User: An exposed phenylalanine sits on a strand of my target, the C2 domain of human X-linked retinitis pigmentosa GTPase regulator-interacting protein 1.

Target: GGRKAQEEEFRSESWEPQNELWIEITKCCGLRSRWLGTQPSPYAVYRFFTFSDHDTAIIPASNNPYFRDQARFPVLVTSDLDHYLRREALSIHVFDDEDLEPGSYLGRARVPLLPLAKNESIKGDF

Starting nanobody: EVQLVESGGGLVQPGGSLRLSCAASGFSFEFYSMYWVRQAPGKGLEWVSEIDYNGGDTKYADSVEGRFTISRDNAKNTLYLQMNSLRPEDTAVYYCAKDDIGVLHRLGLLESRGQGTLVTVSS

In silico complex, binder last:
């Protein structure tokens, strides 16, 4: 169907035991290459808390990539983590592996993290 | 709103020193890597240095390694760049930047940077 030019789906859950957070980037919709008549080769990048950044796999030639990217983050429940979750959002950027222009990206999402501080999960389109 | 305010620039002779500061507000500074980047007259942006969230890991461009030192004070929400043995080619507007993605090959998104502080190295 007719979709927005850019749409990203994000999912995050707290696992049991309480010392692990799980993040999935499922798919994006409506991505467009900077060049007319071509499809981008997208991948997504985000950085959670104090961990290194995380890249999904590159999906070649797709306007609607289905990443199914899952990552687990071992965390200690500390005041620093609580402060981070209550005040910050997760920024997710989608890049085109075939576009090397500095600072260029296909899409961006910000996911508020407050529900995780309340031991709730986050799921939705952002 | 993320705000970054650079200061400490000025005119200095070759071989001299300056210390740049970047006051940060509007985000939880202590959870983010931070960058210094610079723009020489008529040139593109050049990455200069990077420091991780707690100051434990620092990185420098080859052109400044051994002469510049990046540091941070998370209690004061302030990033610093100590510049020693300055050369005319260090002349540039210096910006601090918040690291939303932490990737050098993507040249860090500069959506969250200040107005910059001018450093001029000249006789």
């Amino acid at each position: 169907g007719g979709r927005k030019a850019q749409e990203e789906e994000f999912r995050s859950e707290s696992w049991e035991p309480q010392n692990e957070l799980w993040i999935e980037i499922t798919k994006c919709c409506g991505l467009r290459s900077r060049w007319l008549g071509t499809q981008p080769s997208p991948y997504a990048v985000y950085r959670f808390f104090t961990f290194s950044d995380h890249d999904t796999a590159i999906i070649p030639a797709s306007n609607n990539p289905y990443f199914r990217d899952q990552a687990r983050f071992p965390v200690l429940v500390t005041s620093d983590l609580d402060h981070y979750l209550r005040r910050e959002a997760l920024s997710i950027h989608v890049f085109d592996d075939e576009d090397l222009e500095p600072g260029s990206y296909l899409g961006r999402a910000r996911v508020p993290l407050l529900p995780l501080a309340k031991n709730e999960s986050i799921k939705g389109d952002f | 709103e993320v705000q970054l305010v650079e200061s400490g620039g000025g005119l200095v002779q070759p071989g001299g020193s300056l210390r740049l500061s970047c006051a940060a507000s509007g985000f939880s500074f202590e959870f983010y890597s931070m960058y210094w980047v610079r723009q020489a007259p008529g040139k593109g942006l050049e990455w200069v240095s990077e420091i991780d969230y707690n100051g434990g890991d620092t990185k420098y461009a080859d052109s400044v390694e051994g002469r510049f030192t990046i540091s941070r004070d998370n209690a004061k929400n302030t990033l610093y760049l100590q510049m020693n043995s300055l050369r005319p080619e260090d002349t540039a507007v210096y910006y601090c930047a918040k690291d939303d993605i932490g990737v050098l090959h993507r040249l860090g998104l500069l959506e969250s940077r200040g107005q910059g502080t001018l450093v001029t190295v000249s006789s």

How are mutations judged?

Model: Every structure and outcome here is computed, not measured. Each candidate is compared with the best design so far, and numbering runs sequentially along each chain.

User: Binder Phe31, in CDR1, rests against target Phe49, Asp80 and Tyr84, with a backbone hydrogen bond to Arg47. Is Phe31Val better, worse or equivalent?

Model: Equivalent, by prediction, so Phe31 stays. No reliable pose emerges to explain why.

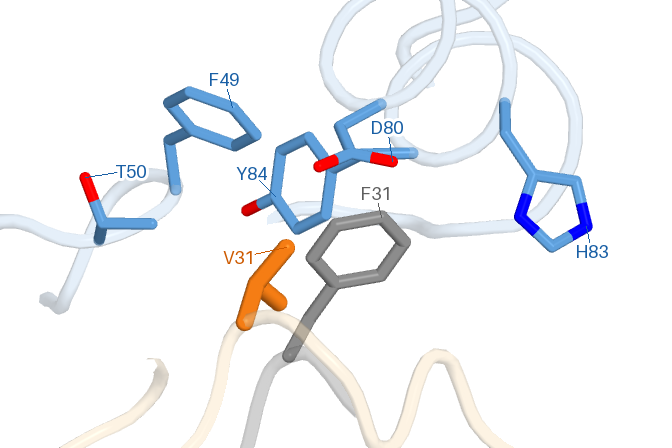
Phe31Val (old side chain gray, new orange) with target Phe49, Asp80 and Tyr84 (blue). Here and below, any dashes link polar atoms that lie close in one sampled model; the discussion ignores those that don't recur across predictions.

User: In CDR3, Gly102 and Val103 graze target Asp53, while Arg106 hydrogen-bonds to target Tyr43, touches Phe95 and pairs with Asp55. Should Gly102Asn/Val103Asp/Arg106Phe help engagement?

Model: No, it is expected to hinder engagement and is dropped. The pose is uncertain, and no single mutation can be blamed.

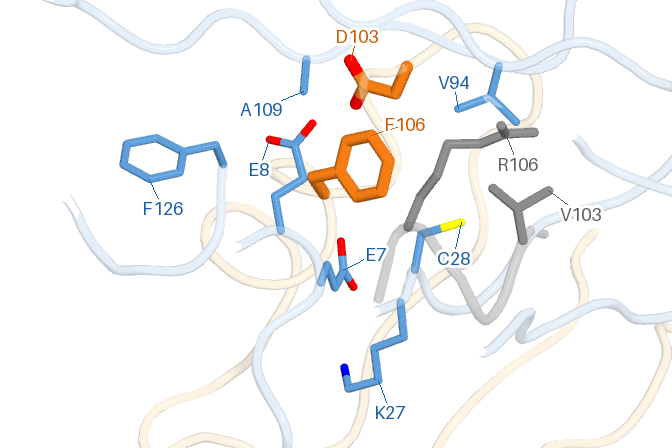
Arg106Phe/Val103Asp, with the old binder overlaid on the new pose, near target Glu7, Lys27 and Phe126.

User: Binder Ser33 skims target Arg47, and binder Ile101 lies against target His93 and Phe95. Which binds more tightly, Ser33Asp/Ile101Val/Arg106Tyr or the starting design?

Model: Neither, as modelled, so the start stands. Asp33 gains a salt bridge to target Arg47 and Val101 keeps both contacts, but Tyr106 gives up target Tyr43 and Asp55. Gains and losses may cancel.

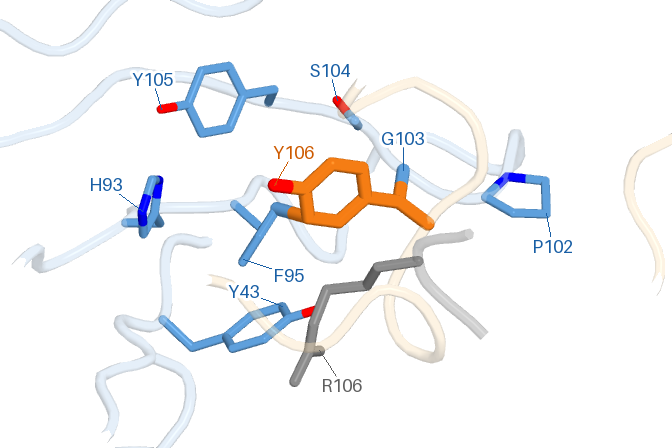
Arg106Tyr with target Tyr43, Phe95 and Gly103.

User: Binder Glu30 brushes target His83, and binder Leu104 has no steady partner. True or false: Glu30Arg/Val103Gly/Leu104Arg binds less tightly.

Model: False; it is predicted to bind more tightly and becomes the best design so far. Arg30 forms a salt bridge with target Asp80, and Arg104 forms one with target Asp55 while hydrogen-bonding to Tyr43. Gly103 makes little contact. Matching these acidic spots probably helps, though the mutations are not separated.

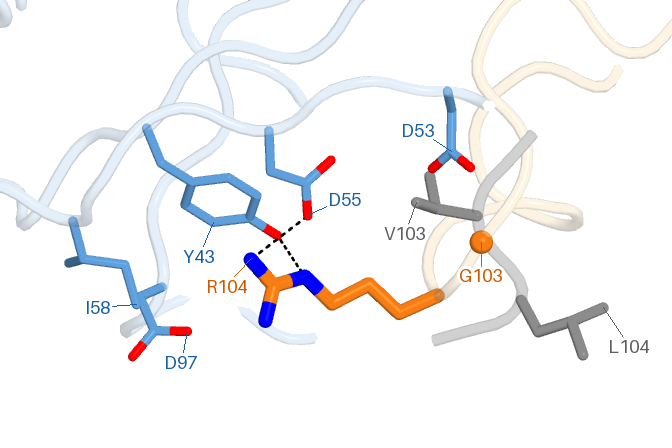
Leu104Arg/Val103Gly, with the old binder overlaid on the new pose, near target Tyr43, Asp53 and Asp55.

User: Binder Tyr32 hydrogen-bonds to target Glu88, Gly108 grazes target Pro102 and Gly103, and Leu109 leans on target His93 and Tyr105. Would ordering Tyr32Phe/Gly108Ala/Leu109Val give me a better binder?

Model: Yes, a better one by prediction, and all three carry forward. Phe32 still meets target Glu88 without the hydroxyl, Ala108 makes only light contacts, and Val109 adds target Phe95. A closer fit against the target's aromatic strand residues may contribute.

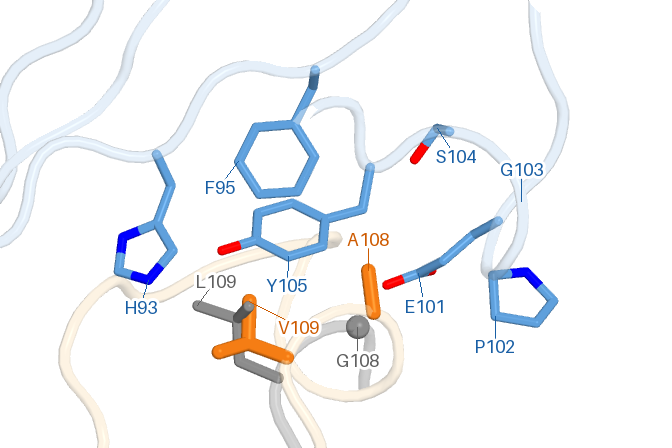
Leu109Val/Gly108Ala with target His93, Phe95, Pro102 and Tyr105.

User: Binder Phe27 skims target Glu88, Phe31 now also touches target His83, and Asp100 rests on target His93. How does Phe27Ala/Phe31Leu/Asp100Ser rate?

Model: It is computed as equivalent and is not kept. The binder shifts, Leu31 retains most of the ring's contacts, and Ser100 hydrogen-bonds to target Asp53. That may offset hydrogen bonds lost by binder Ser28.

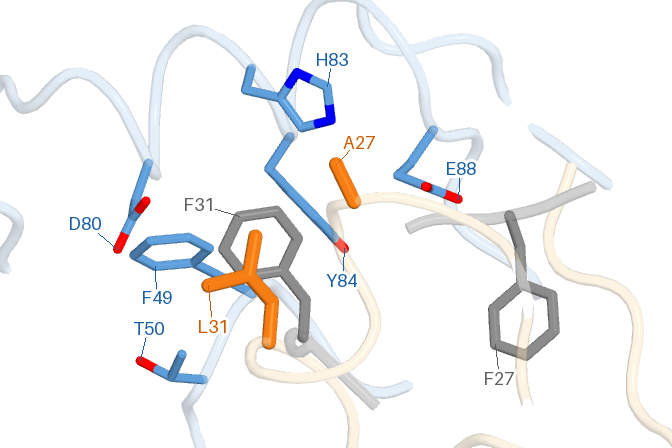
Phe31Leu/Phe27Ala with target Phe49, His83, Tyr84 and Glu88.

User: Binder Ser33 and Gly102 hardly reach target Arg47 and Asp53, respectively. Would you expect Ser33Tyr/Gly102Arg to help?

Model: No, it is predicted to hinder engagement slightly and is set aside. In a shifted pose, Tyr33 lies against target Arg47, while Arg102 pairs with target Asp53 but also approaches Arg47. Charge repulsion and the loss of binder Phe31's backbone hydrogen bond may outweigh the gains.

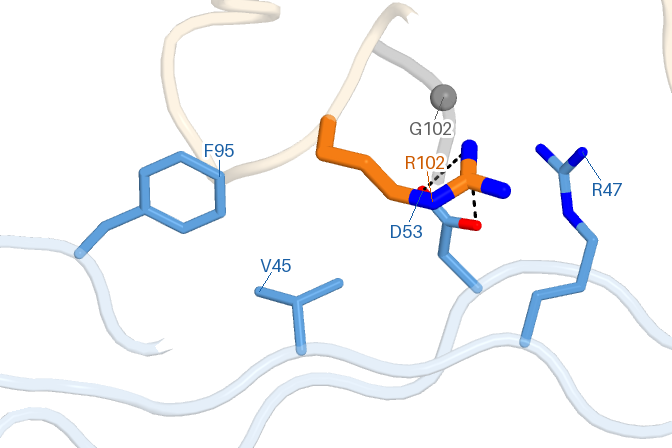
Gly102Arg with target Arg47, Asp53 and Phe95.

User: At that same light contact with target Arg47, which binds more tightly, Ser33Asn or the best design so far?

Model: Ser33Asn, by a slight predicted margin, so it is adopted. Asn33 still only brushes target Arg47, and the contacts do not explain the gain.

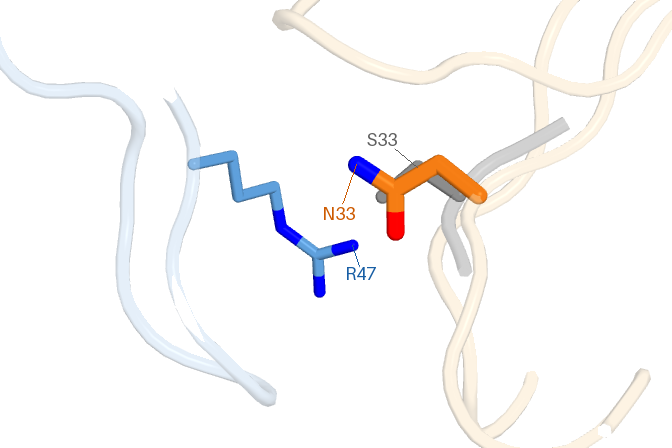
Ser33Asn with target Arg47.

User: Binder Phe31 sits against target Phe49 and Tyr84. Binder Ile101 and His105 both touch target Phe95, and His105 hydrogen-bonds to target Tyr43. True or false: Phe31Leu/Ile101Gln/His105Val binds less tightly.

Model: True, far less tightly in the prediction, and it is discarded. There is no dependable pose. Leu31 is tolerated in an earlier combination, so suspicion falls on the CDR3 mutations, perhaps on a polar glutamine facing an aromatic surface.

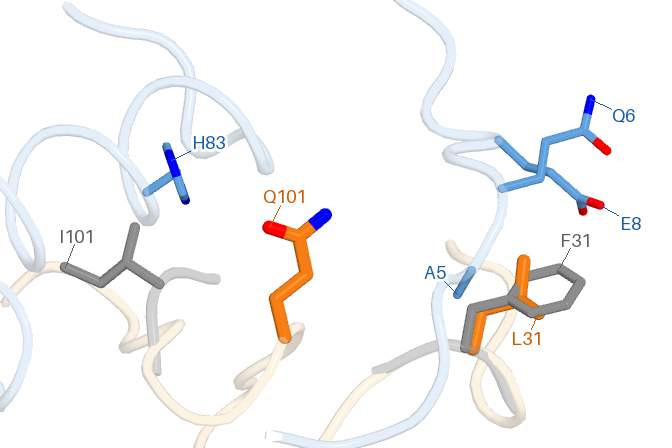
Phe31Leu/Ile101Gln, with the old binder overlaid on the new pose, near target Gln6, Glu8 and His83.

User: Binder Asp99 lacks a stable contact, and Ile101 touches target His93 and Phe95. Would Asp99Ser/Ile101Val be a better binder to order?

Model: Yes, slightly better as modelled, and both are kept. Ser99 has no steady partner either, but Val101 settles against target Val45, Tyr46 and Phe95, and binder Gly102 gains a backbone hydrogen bond to target Asp53. The loop may seat better, though neither mutation earns the credit alone.

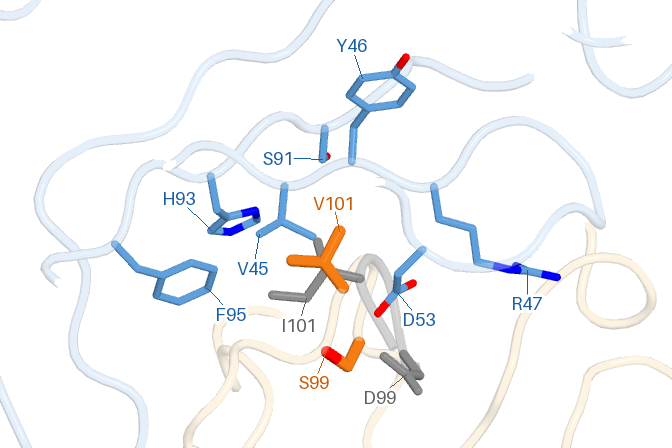
Ile101Val/Asp99Ser with target Val45, Tyr46, Asp53 and Phe95.

User: Binder Phe31 now nestles among target Phe49, Thr50, Asp80, His83 and Tyr84. Is Phe31Thr better, worse or equivalent?

Model: Worse, by prediction, so Phe31 remains. Thr31 keeps the backbone hydrogen bond but loses target Asp80, His83 and Tyr84. A small, polar side chain probably suits this largely aromatic pocket poorly.

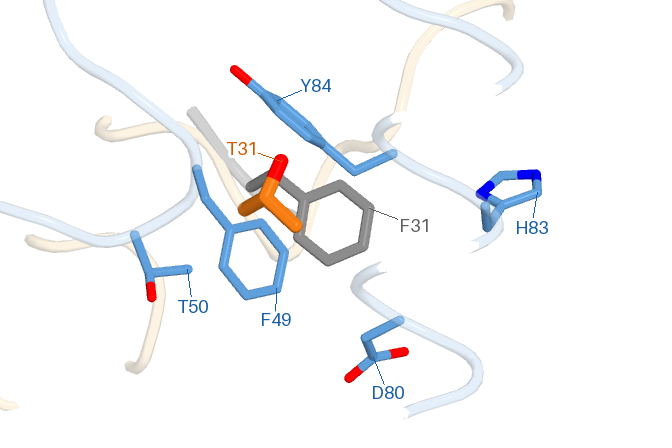
Phe31Thr with target Phe49, Thr50, Asp80, His83 and Tyr84.

User: Should Phe31Tyr help in that same pocket?

Model: No, it is expected to hinder binding and is rejected. Tyr31 hydrogen-bonds to target Asp80 but loses Thr50 and His83. Accommodating a hydroxyl here may cost more than the new bonds repay.

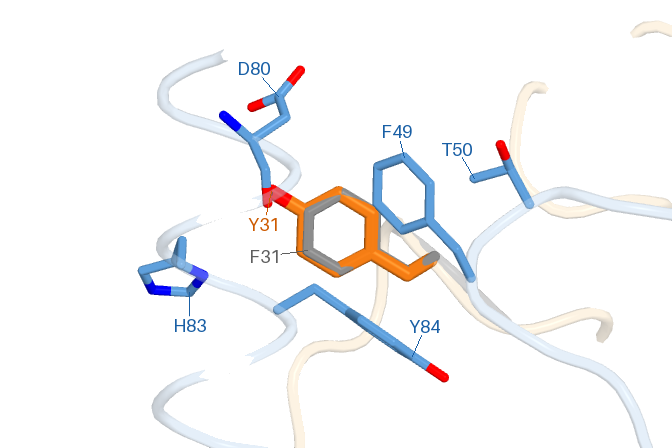
Phe31Tyr with target Phe49, Asp80, His83 and Tyr84.

User: Binder Val101 and Val109 both touch target Phe95, and Gly102's backbone bonds to target Asp53. Which binds more tightly, Val101Ile/Gly102Ser/Val109Leu or the best design so far?

Model: Neither; they are predicted to be equivalent, so nothing changes. The larger side chains cover much the same surface. Ser102 adds a hydrogen bond to target Asp53 while binder Glu111 loses one to target Tyr105, possibly an even trade.

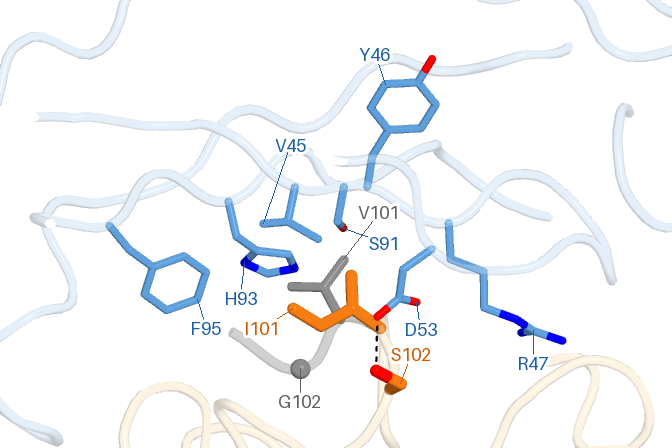
Val101Ile/Gly102Ser with target Val45, Tyr46, Asp53 and Phe95.

User: Besides those valines, binder Arg104 lies against target Tyr43 and pairs with Asp55. True or false: Val101Ile/Arg104Leu/Val109Leu binds less tightly.

Model: True, according to the prediction, so it is not adopted. Ile101 and Leu109 stay in contact, but Leu104 finds no steady partner. The lost salt bridge is the likeliest cause, since the other two mutations are tolerated alongside Gly102Ser.

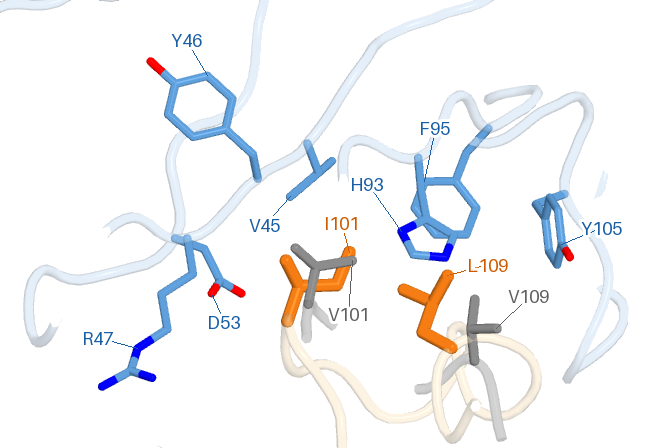
Val101Ile/Val109Leu with target Val45, Tyr46, His93 and Phe95.

User: Which design is best overall?

Model: The one carrying Glu30Arg/Tyr32Phe/Ser33Asn/Asp99Ser/Ile101Val/Val103Gly/Leu104Arg/Gly108Ala/Leu109Val. It is predicted to be far better than the start, with moderate confidence in its interface.

Sequence: EVQLVESGGGLVQPGGSLRLSCAASGFSFRFFNMYWVRQAPGKGLEWVSEIDYNGGDTKYADSVEGRFTISRDNAKNTLYLQMNSLRPEDTAVYYCAKSDVGGRHRLAVLESRGQGTLVTVSS

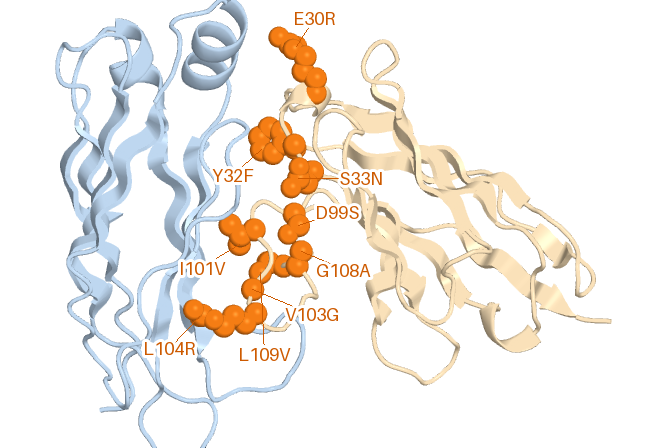
The final complex, with the target pale blue, the binder pale orange and mutated side chains as orange spheres.

User: What does this target want from a binder?

Model: In CDR1, the predictions favor a nonpolar side chain at position 31, against target Phe49 and Tyr84. Phenylalanine is retained, though valine and leucine appear tolerated in some backgrounds. Nearby, binder Ser28 hydrogen-bonds to target His83 and Glu88, and binder Arg30 pairs with target Asp80.

In CDR3, they favor aliphatic side chains at 101 and 109 around target Phe95, flanked by complementary charges: binder Arg104 for target Asp55, and binder Glu111 for target Arg108.

They disfavor hydroxyl-bearing side chains at binder position 31. Less certainly, because those mutations come in groups, they also argue against glutamine at 101, removing the charge at 104, and placing a positive charge at 102 beside target Arg47.